# Substitutions in a minibinder against a DjlA domain protein

The target is a co-chaperone DjlA N-terminal domain-containing protein from Cyanophyceae. Its site combines helical surfaces and loops, which a 93-residue minibinder faces with its first and third helices.

Target sequence: MINYADLTDEQRQLYLKALIAVARVDGQLDEEETSFFMQIAEGVGIEAPLAQTYLADETGAPLDISGIPPMRNAAGALILRDLAAMAVVNSQLVEKEEELIFQIGKAMQFSAEEINEFIDWAFMGLQWQLKSASLLERYAQPSPQPSE

Starting binder sequence: SYRELIADFLKAARREAEEEYAFLLSVEGNLADAPEADREQHASYLAQLESLIDQADALLADPDADTDRMQEVMRDVWAVLKDSNALLGRYLN

Co-folded model of the target and the binder:
Amino acid sequence: MINYADLTDEQRQLYLKALIAVARVDGQLDEEETSFFMQIAEGVGIEAPLAQTYLADETGAPLDISGIPPMRNAAGALILRDLAAMAVVNSQLVEKEEELIFQIGKAMQFSAEEINEFIDWAFMGLQWQLKSASLLERYAQPSPQPSE
Amino acid sequence: SYRELIADFLKAARREAEEEYAFLLSVEGNLADAPEADREQHASYLAQLESLIDQADALLADPDADTDRMQEVMRDVWAVLKDSNALLGRYLN
Repeated sequence: MINYADLTDEQRQLYLKALIAVARVDGQLDEEETSFFMQIAEGVGIEAPLAQTYLADETGAPLDISGIPPMRNAAGALILRDLAAMAVVNSQLVEKEEELIFQIGKAMQFSAEEINEFIDWAFMGLQWQLKSASLLERYAQPSPQPSE
Repeated sequence: SYRELIADFLKAARREAEEEYAFLLSVEGNLADAPEADREQHASYLAQLESLIDQADALLADPDADTDRMQEVMRDVWAVLKDSNALLGRYLN
């Protein structure tokens, strides 16, 4: 299984820039997107204070799509996977987010079909997590009529 | 396409709403001696799920349906399912 530790420094930078770009395509990040970004930054070995400077810097190093290298490989797949996961994290996939994910994935030389597989996976995963929360809620309180 | 993606996941949420509706009906007898508030909640969840299923069906039948509205209905289904399962859990055998 691919590991965040296997990414080069350049790939980690692209990763974080892409996440911010997708999360901000339609405005400011919400709490779910912020939390997801901080989780990813931790996974790639970036300390929380530094990761927060990425979130605060609206004029920082913006994503340059024309500078994205061909990356139809494990690193590119990891990037697409987590872009898709973040795009659905607030229970809504915004069309501009979907469009930007396609632009990034095409720059890495994935096909539209391959990119769509990651987005389908992310949406399915969202609903799977919602189902899990719903099932757990069923057993959150003791029965009013315990075992008969 | 983006519209087809959203529609497929609305269909999935609609299926979950239909399953929950059937489950709520199956436990109706277990609420016979329940507090009035719980019986009212049970009836309310049945009505809400029926309404959301009807809304999902209307959106899925309309080729020009607003995808933001489709996603709103999806979120509403999951919110009702969470609350409804809390009630169901109190009245399982």

All structures and binding outcomes here are computational estimates, and none has been measured. Each variant is compared with the parent sequence, the best binder so far.

## Tyr2 to His, Ala12 to Val

Changing tyrosine 2 to histidine and alanine 12 to valine makes binding more likely, by the model. His2 trades hydrogen bonds with the target backbone for one with target Glu98, while the larger Val12 rests against target Gln127. Either could explain the gain, and both enter the parent sequence.

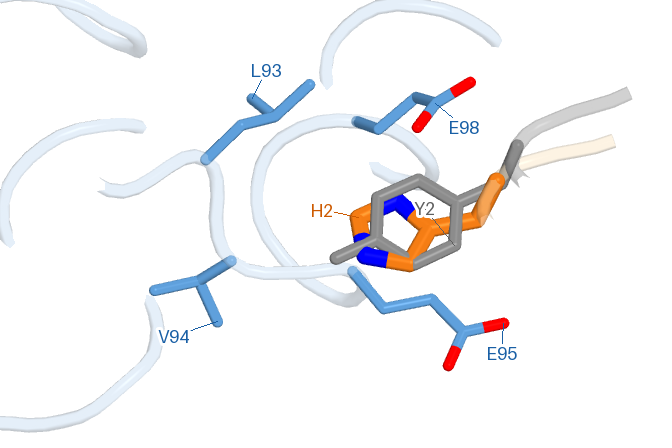
Tyrosine 2 to histidine, with the old side chain gray, the new one orange, and target Leu93, Val94, Glu95 and Glu98 blue. These views use one predicted model apiece and draw its polar contacts as dashes; a bond that most other predictions lack is treated as absent in the text.

## Arg75 to His, Tyr91 to Phe

With arginine 75 to histidine and tyrosine 91 to phenylalanine, the modelled variant is less likely to bind. The long arginine hydrogen-bonds to target Gln92 and the Ser91 backbone, apparently beyond histidine's reach. Binder position 91 makes no lasting contact either way. The parent sequence stays.

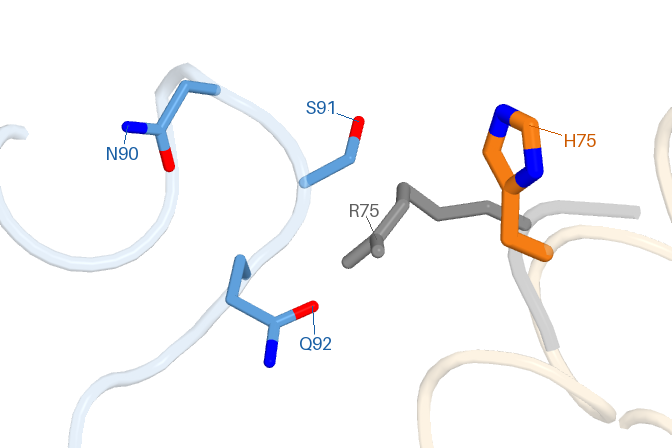
Arginine 75 to histidine, beside target Asn90, Ser91 and Gln92.

## Asp8 to Asn, Leu88 to Val

The model finds binding more likely after aspartate 8 to asparagine and leucine 88 to valine. Neither new residue holds a target contact, so the cause is unclear, although binder Leu5 and Ile6 gain contacts with target Ile119 and Leu93, respectively. Both substitutions are carried forward.

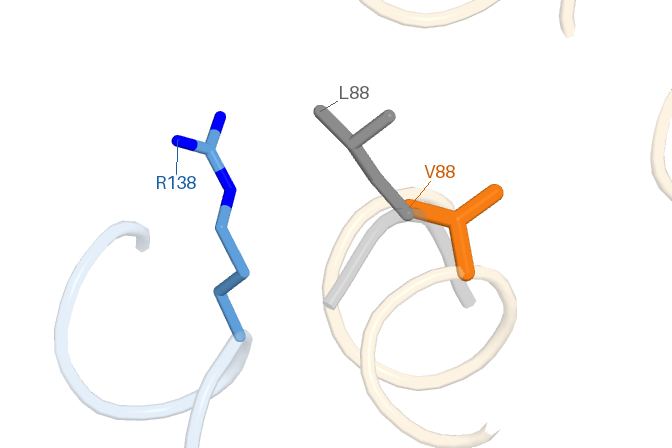
Leucine 88 to valine, near target Arg138.

## Leu5 to Gln, Gln71 to His

Leucine 5 to glutamine with glutamine 71 to histidine is predicted to be far less likely to bind. Binder position 5 exchanges hydrophobic contact with target Ile119 and Phe123 for hydrogen bonds to Asn116 and Asp120, perhaps poor compensation. His71 preserves the contacts of Gln71 and adds target Phe123, so suspicion falls more on Gln5. Neither is kept.

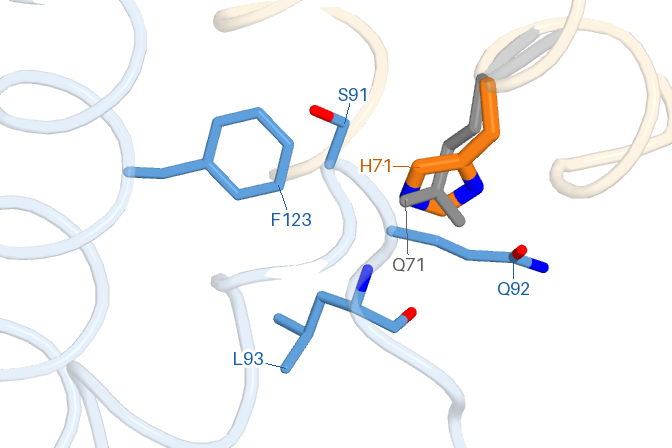
Glutamine 71 to histidine, with target Gln92, Leu93 and Phe123.

## Gln71 to Val, Ala86 to His

Binding is far less likely, by the model, with glutamine 71 to valine and alanine 86 to histidine. The short, nonpolar Val71 loses contact with target Gln92 and Leu93, including the backbone hydrogen bond. His86 gains hydrogen bonds to target Glu137 and Gln141, which seemingly cannot offset that loss. The parent sequence stands.

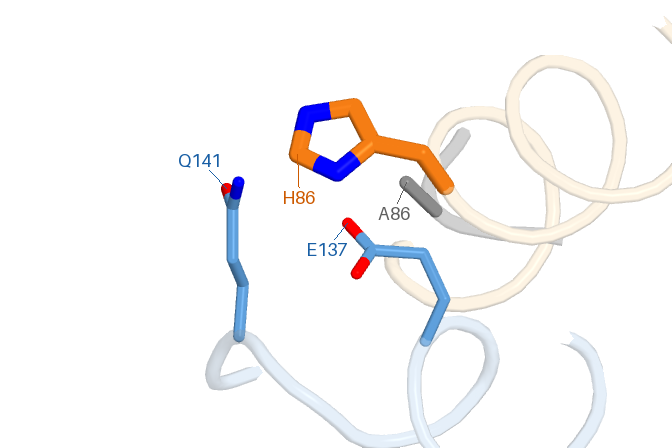
Alanine 86 to histidine, beside target Glu137 and Gln141.

## Glu20 to Arg, Gln71 to Asn

Combining glutamate 20 to arginine with glutamine 71 to asparagine makes predicted binding far less likely. The model cannot place this variant reliably, so its contacts are unknown. Arg20 would replace a salt bridge to target Arg138 with a like charge, and Asn71 may be too short to reach the target's Leu93 backbone. Both are dropped.

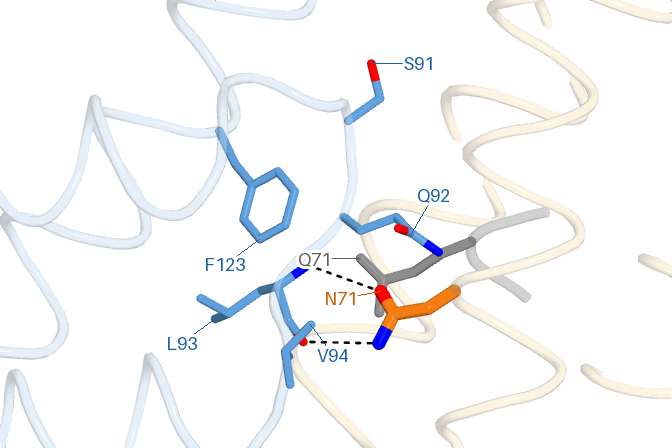
Glutamine 71 to asparagine, shown with target Gln92, Leu93 and Phe123.

## Phe9 to His, Asp68 to Leu

Phenylalanine 9 to histidine and aspartate 68 to leucine leave the modelled likelihood of binding about the same. His9 still lies against target Asp120, Phe123 and Met124, and its ring hydrogen-bonds to Asp120 and Gln127. Leu68 touches target Gln92 but cannot keep aspartate's hydrogen bond. These effects may be small or may cancel, and neither substitution is adopted.

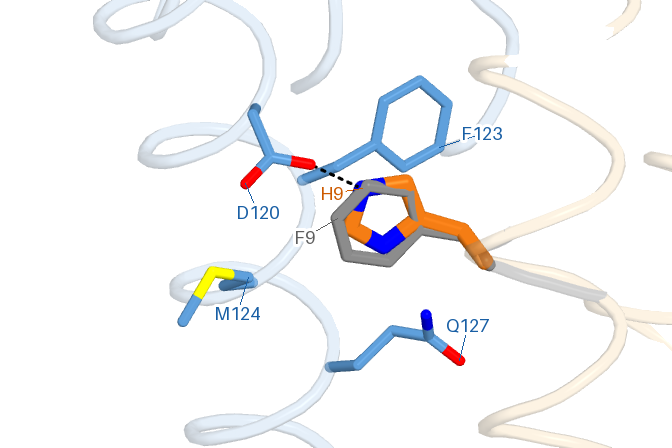
Phenylalanine 9 to histidine, among target Asp120, Phe123, Met124 and Gln127.

## Val12 to Gln, Asn93 to Gln

A variant carrying valine 12 to glutamine and asparagine 93 to glutamine is about as likely to bind, by the model. Gln12 only grazes target Gln127, but binder Trp78 gains a hydrogen bond there, possibly compensating. Binder position 93 remains without a stable contact. The parent sequence is retained.

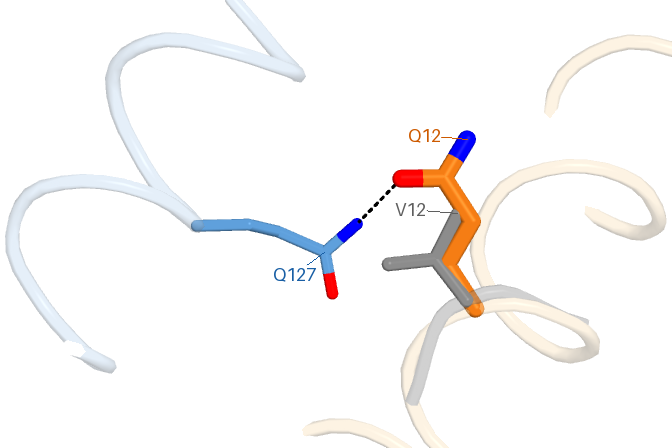
Valine 12 to glutamine, near target Gln127.

## Asn85 to Tyr, Arg90 to Lys

Predicted binding becomes less likely with asparagine 85 to tyrosine and arginine 90 to lysine. Tyr85 spreads across the target helix but forfeits hydrogen bonds to Arg138 and the Ser134 backbone. Binder Glu20 and Phe23 also lose target Arg138, suggesting that the ring crowds this region, while Lys90 largely withdraws from target Gln141. Neither is kept.

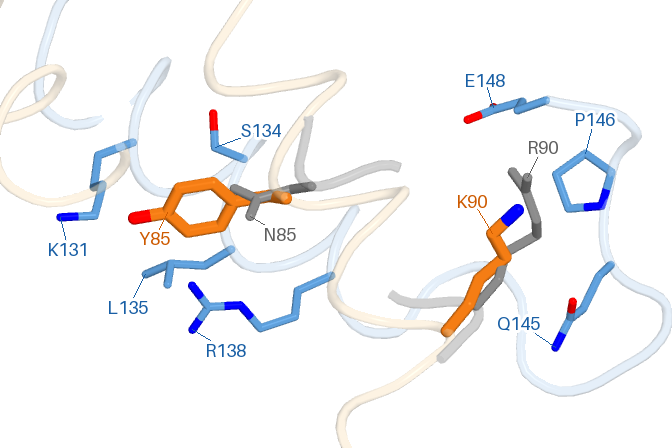
Asparagine 85 to tyrosine and arginine 90 to lysine, with target residues including Lys131, Ser134, Leu135 and Arg138.

## Leu5 to Asp, Tyr91 to Leu

The model rates leucine 5 to aspartate with tyrosine 91 to leucine as far less likely to bind. Asp5 loses target Ile119 and brings a negative charge close to target Glu98 and Asp120, probably causing repulsion. Binder position 91 again lacks a stable contact. The pair is discarded.

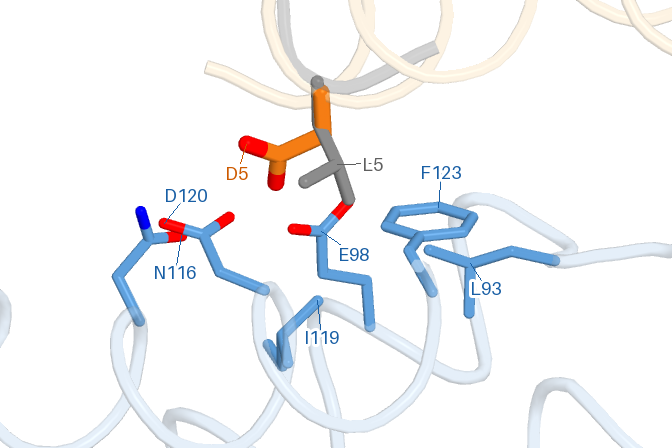
Leucine 5 to aspartate, among target Glu98, Ile119, Asp120 and Phe123.

## Leu5 to Tyr

Leucine 5 to tyrosine alone makes binding far less likely, by the model. Tyr5 touches target Glu98 and hydrogen-bonds to Asn116, but leaves Ile119 and Phe123. Glutamine, aspartate and tyrosine all lose target Ile119, suggesting that this spot needs a compact hydrophobic side chain. Leu5 stays.

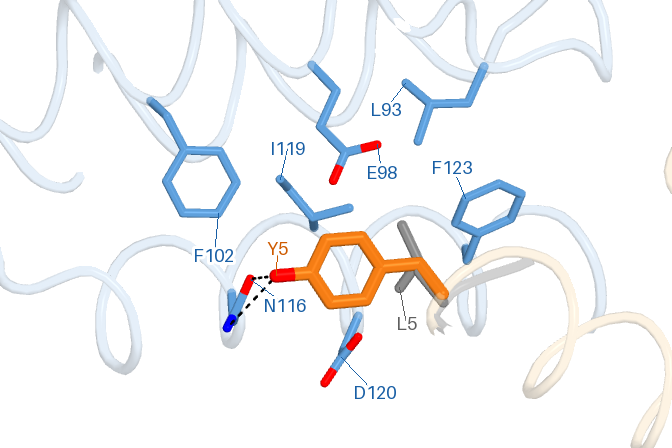
Leucine 5 to tyrosine, among target Glu98, Asn116, Ile119 and Phe123.

## His2 to Asn, Lys82 to Asn

After histidine 2 to asparagine and lysine 82 to asparagine, the modelled variant is far less likely to bind. Asn2 keeps the hydrogen bond to target Glu98 but loses the ring's contacts with Leu93 and Glu95, and binder Ile6 loses its hydrophobic partners. Asn82 leaves target Glu137 to hydrogen-bond with the Ser134 backbone. Poorer packing at either position could be responsible, and the parent sequence stands.

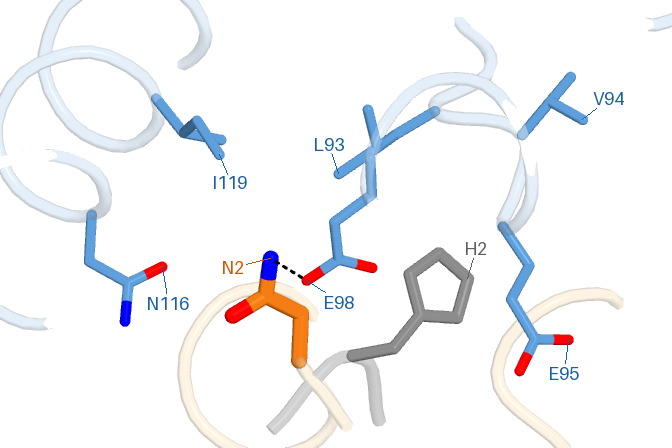
Histidine 2 to asparagine, beside target Leu93, Glu95 and Glu98.

## Asp68 to His, Leu92 to Met

Aspartate 68 to histidine and leucine 92 to methionine hardly change the predicted likelihood of binding. His68 preserves the hydrogen bond to target Gln92, and Met92, hydrophobic like leucine, still lies against target Arg138 and Tyr139. Each appears to do its predecessor's job, and neither is carried forward.

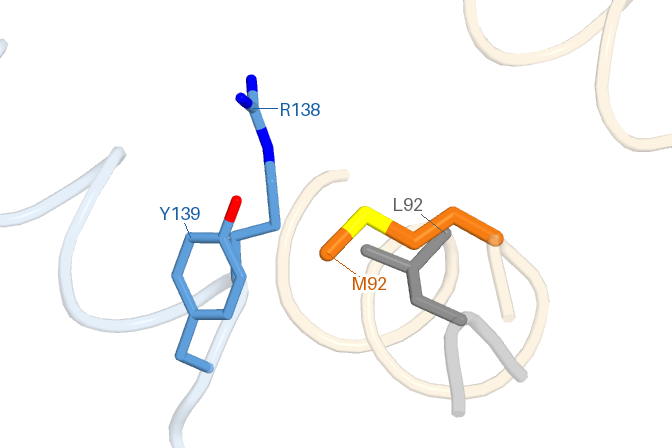
Leucine 92 to methionine, beside target Arg138 and Tyr139.

## Phe9 to Pro

With phenylalanine 9 to proline, the variant is more likely to bind, by the model. Pro9 gives up target Asp120 and Met124 but keeps Phe123 and its own backbone hydrogen bond to target Gln127. Binder Leu5 shifts from target Phe123 toward Leu93, Glu98 and Asn116. Proline usually strains a helix, but here its small size or a local bend may seat the first helix better. Pro9 joins the parent sequence.

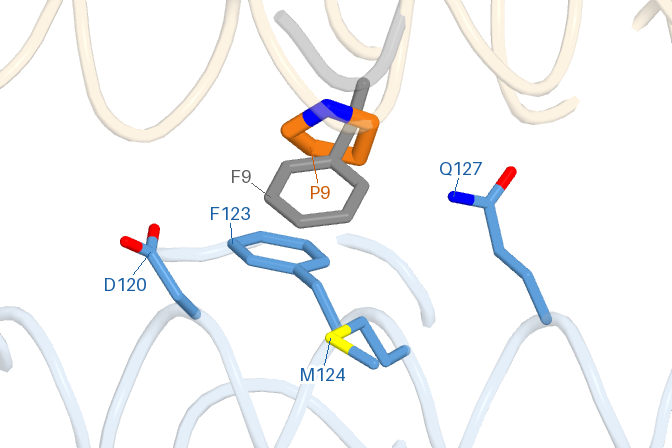
Phenylalanine 9 to proline, with target Asp120, Phe123, Met124 and Gln127.

## Asp68 to Glu, Ala86 to Glu

Modelled binding is about equally likely with aspartate 68 to glutamate and alanine 86 to glutamate. Glu68 loses the hydrogen bond to target Gln92, and Glu86 approaches the like-charged target Glu137. A new salt bridge from binder Glu19 to target Lys131 may offset these costs. The parent sequence is unchanged.

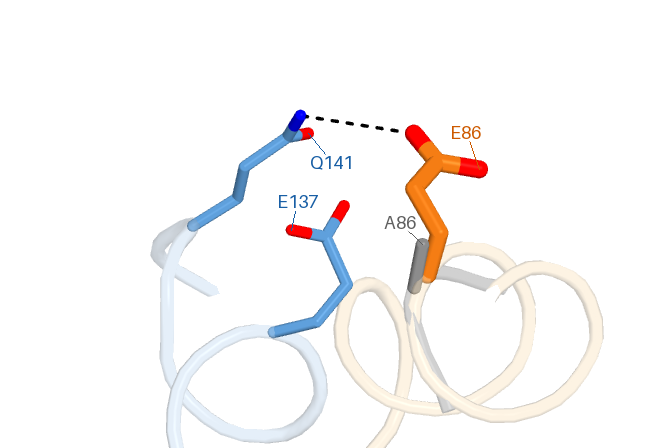
Alanine 86 to glutamate, beside target Glu137 and Gln141.

## Trp78 to Tyr

Tryptophan 78 to tyrosine leaves the design about as likely to bind, by the model. The smaller ring loses target Lys131 but still hydrogen-bonds to Gln127 and covers Leu130, suggesting that either polar aromatic residue serves. Trp78 is retained.

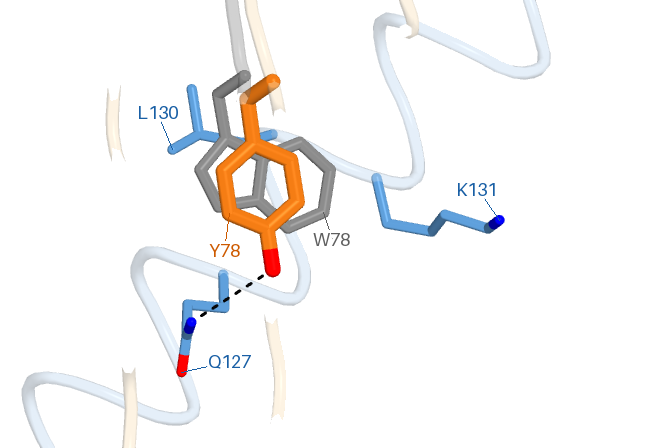
Tryptophan 78 to tyrosine, with target Gln127, Leu130 and Lys131.

## The resulting design

The best design carries tyrosine 2 to histidine, aspartate 8 to asparagine, phenylalanine 9 to proline, alanine 12 to valine and leucine 88 to valine. By the model, it is far more likely to bind than the starting sequence, and its interface is predicted with confidence.

Final binder sequence: SHRELIANPLKVARREAEEEYAFLLSVEGNLADAPEADREQHASYLAQLESLIDQADALLADPDADTDRMQEVMRDVWAVLKDSNALVGRYLN

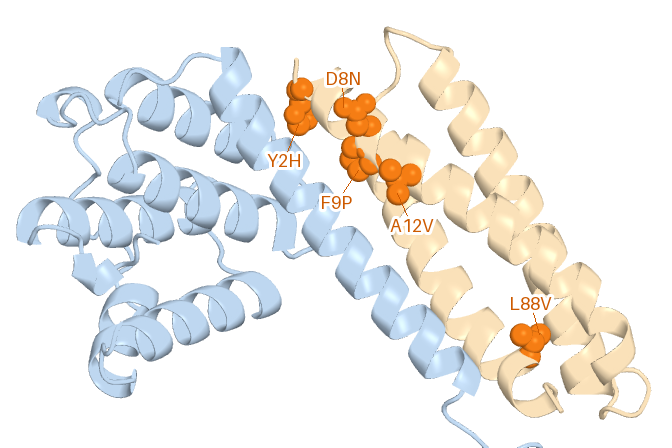
The whole final complex, with the target pale blue, the binder pale orange and the substituted side chains as orange spheres.

## What the target wants

On the binder's first helix, the predictions favor leucine at position 5 against target Ile119, supported by binder Ile6. Position 2 appears to suit a ring that both covers target Leu93 and hydrogen-bonds to Glu98. Position 9 does better with proline than phenylalanine.

On the third helix, they favor long polar side chains, Gln71 and Arg75, reaching the target loop from Ser91 to Leu93, and a hydrogen-bonding aromatic residue at position 78. Around target Arg138, they favor the binder's small polar Asn85 and acidic Glu20. Except at positions 5, 9 and 78, these preferences rest on paired substitutions and are less certain.

The predictions argue against polar, acidic or bulky aromatic residues at binder position 5 and, more tentatively, against shortening positions 71 and 75 or placing bulk or positive charge beside target Arg138.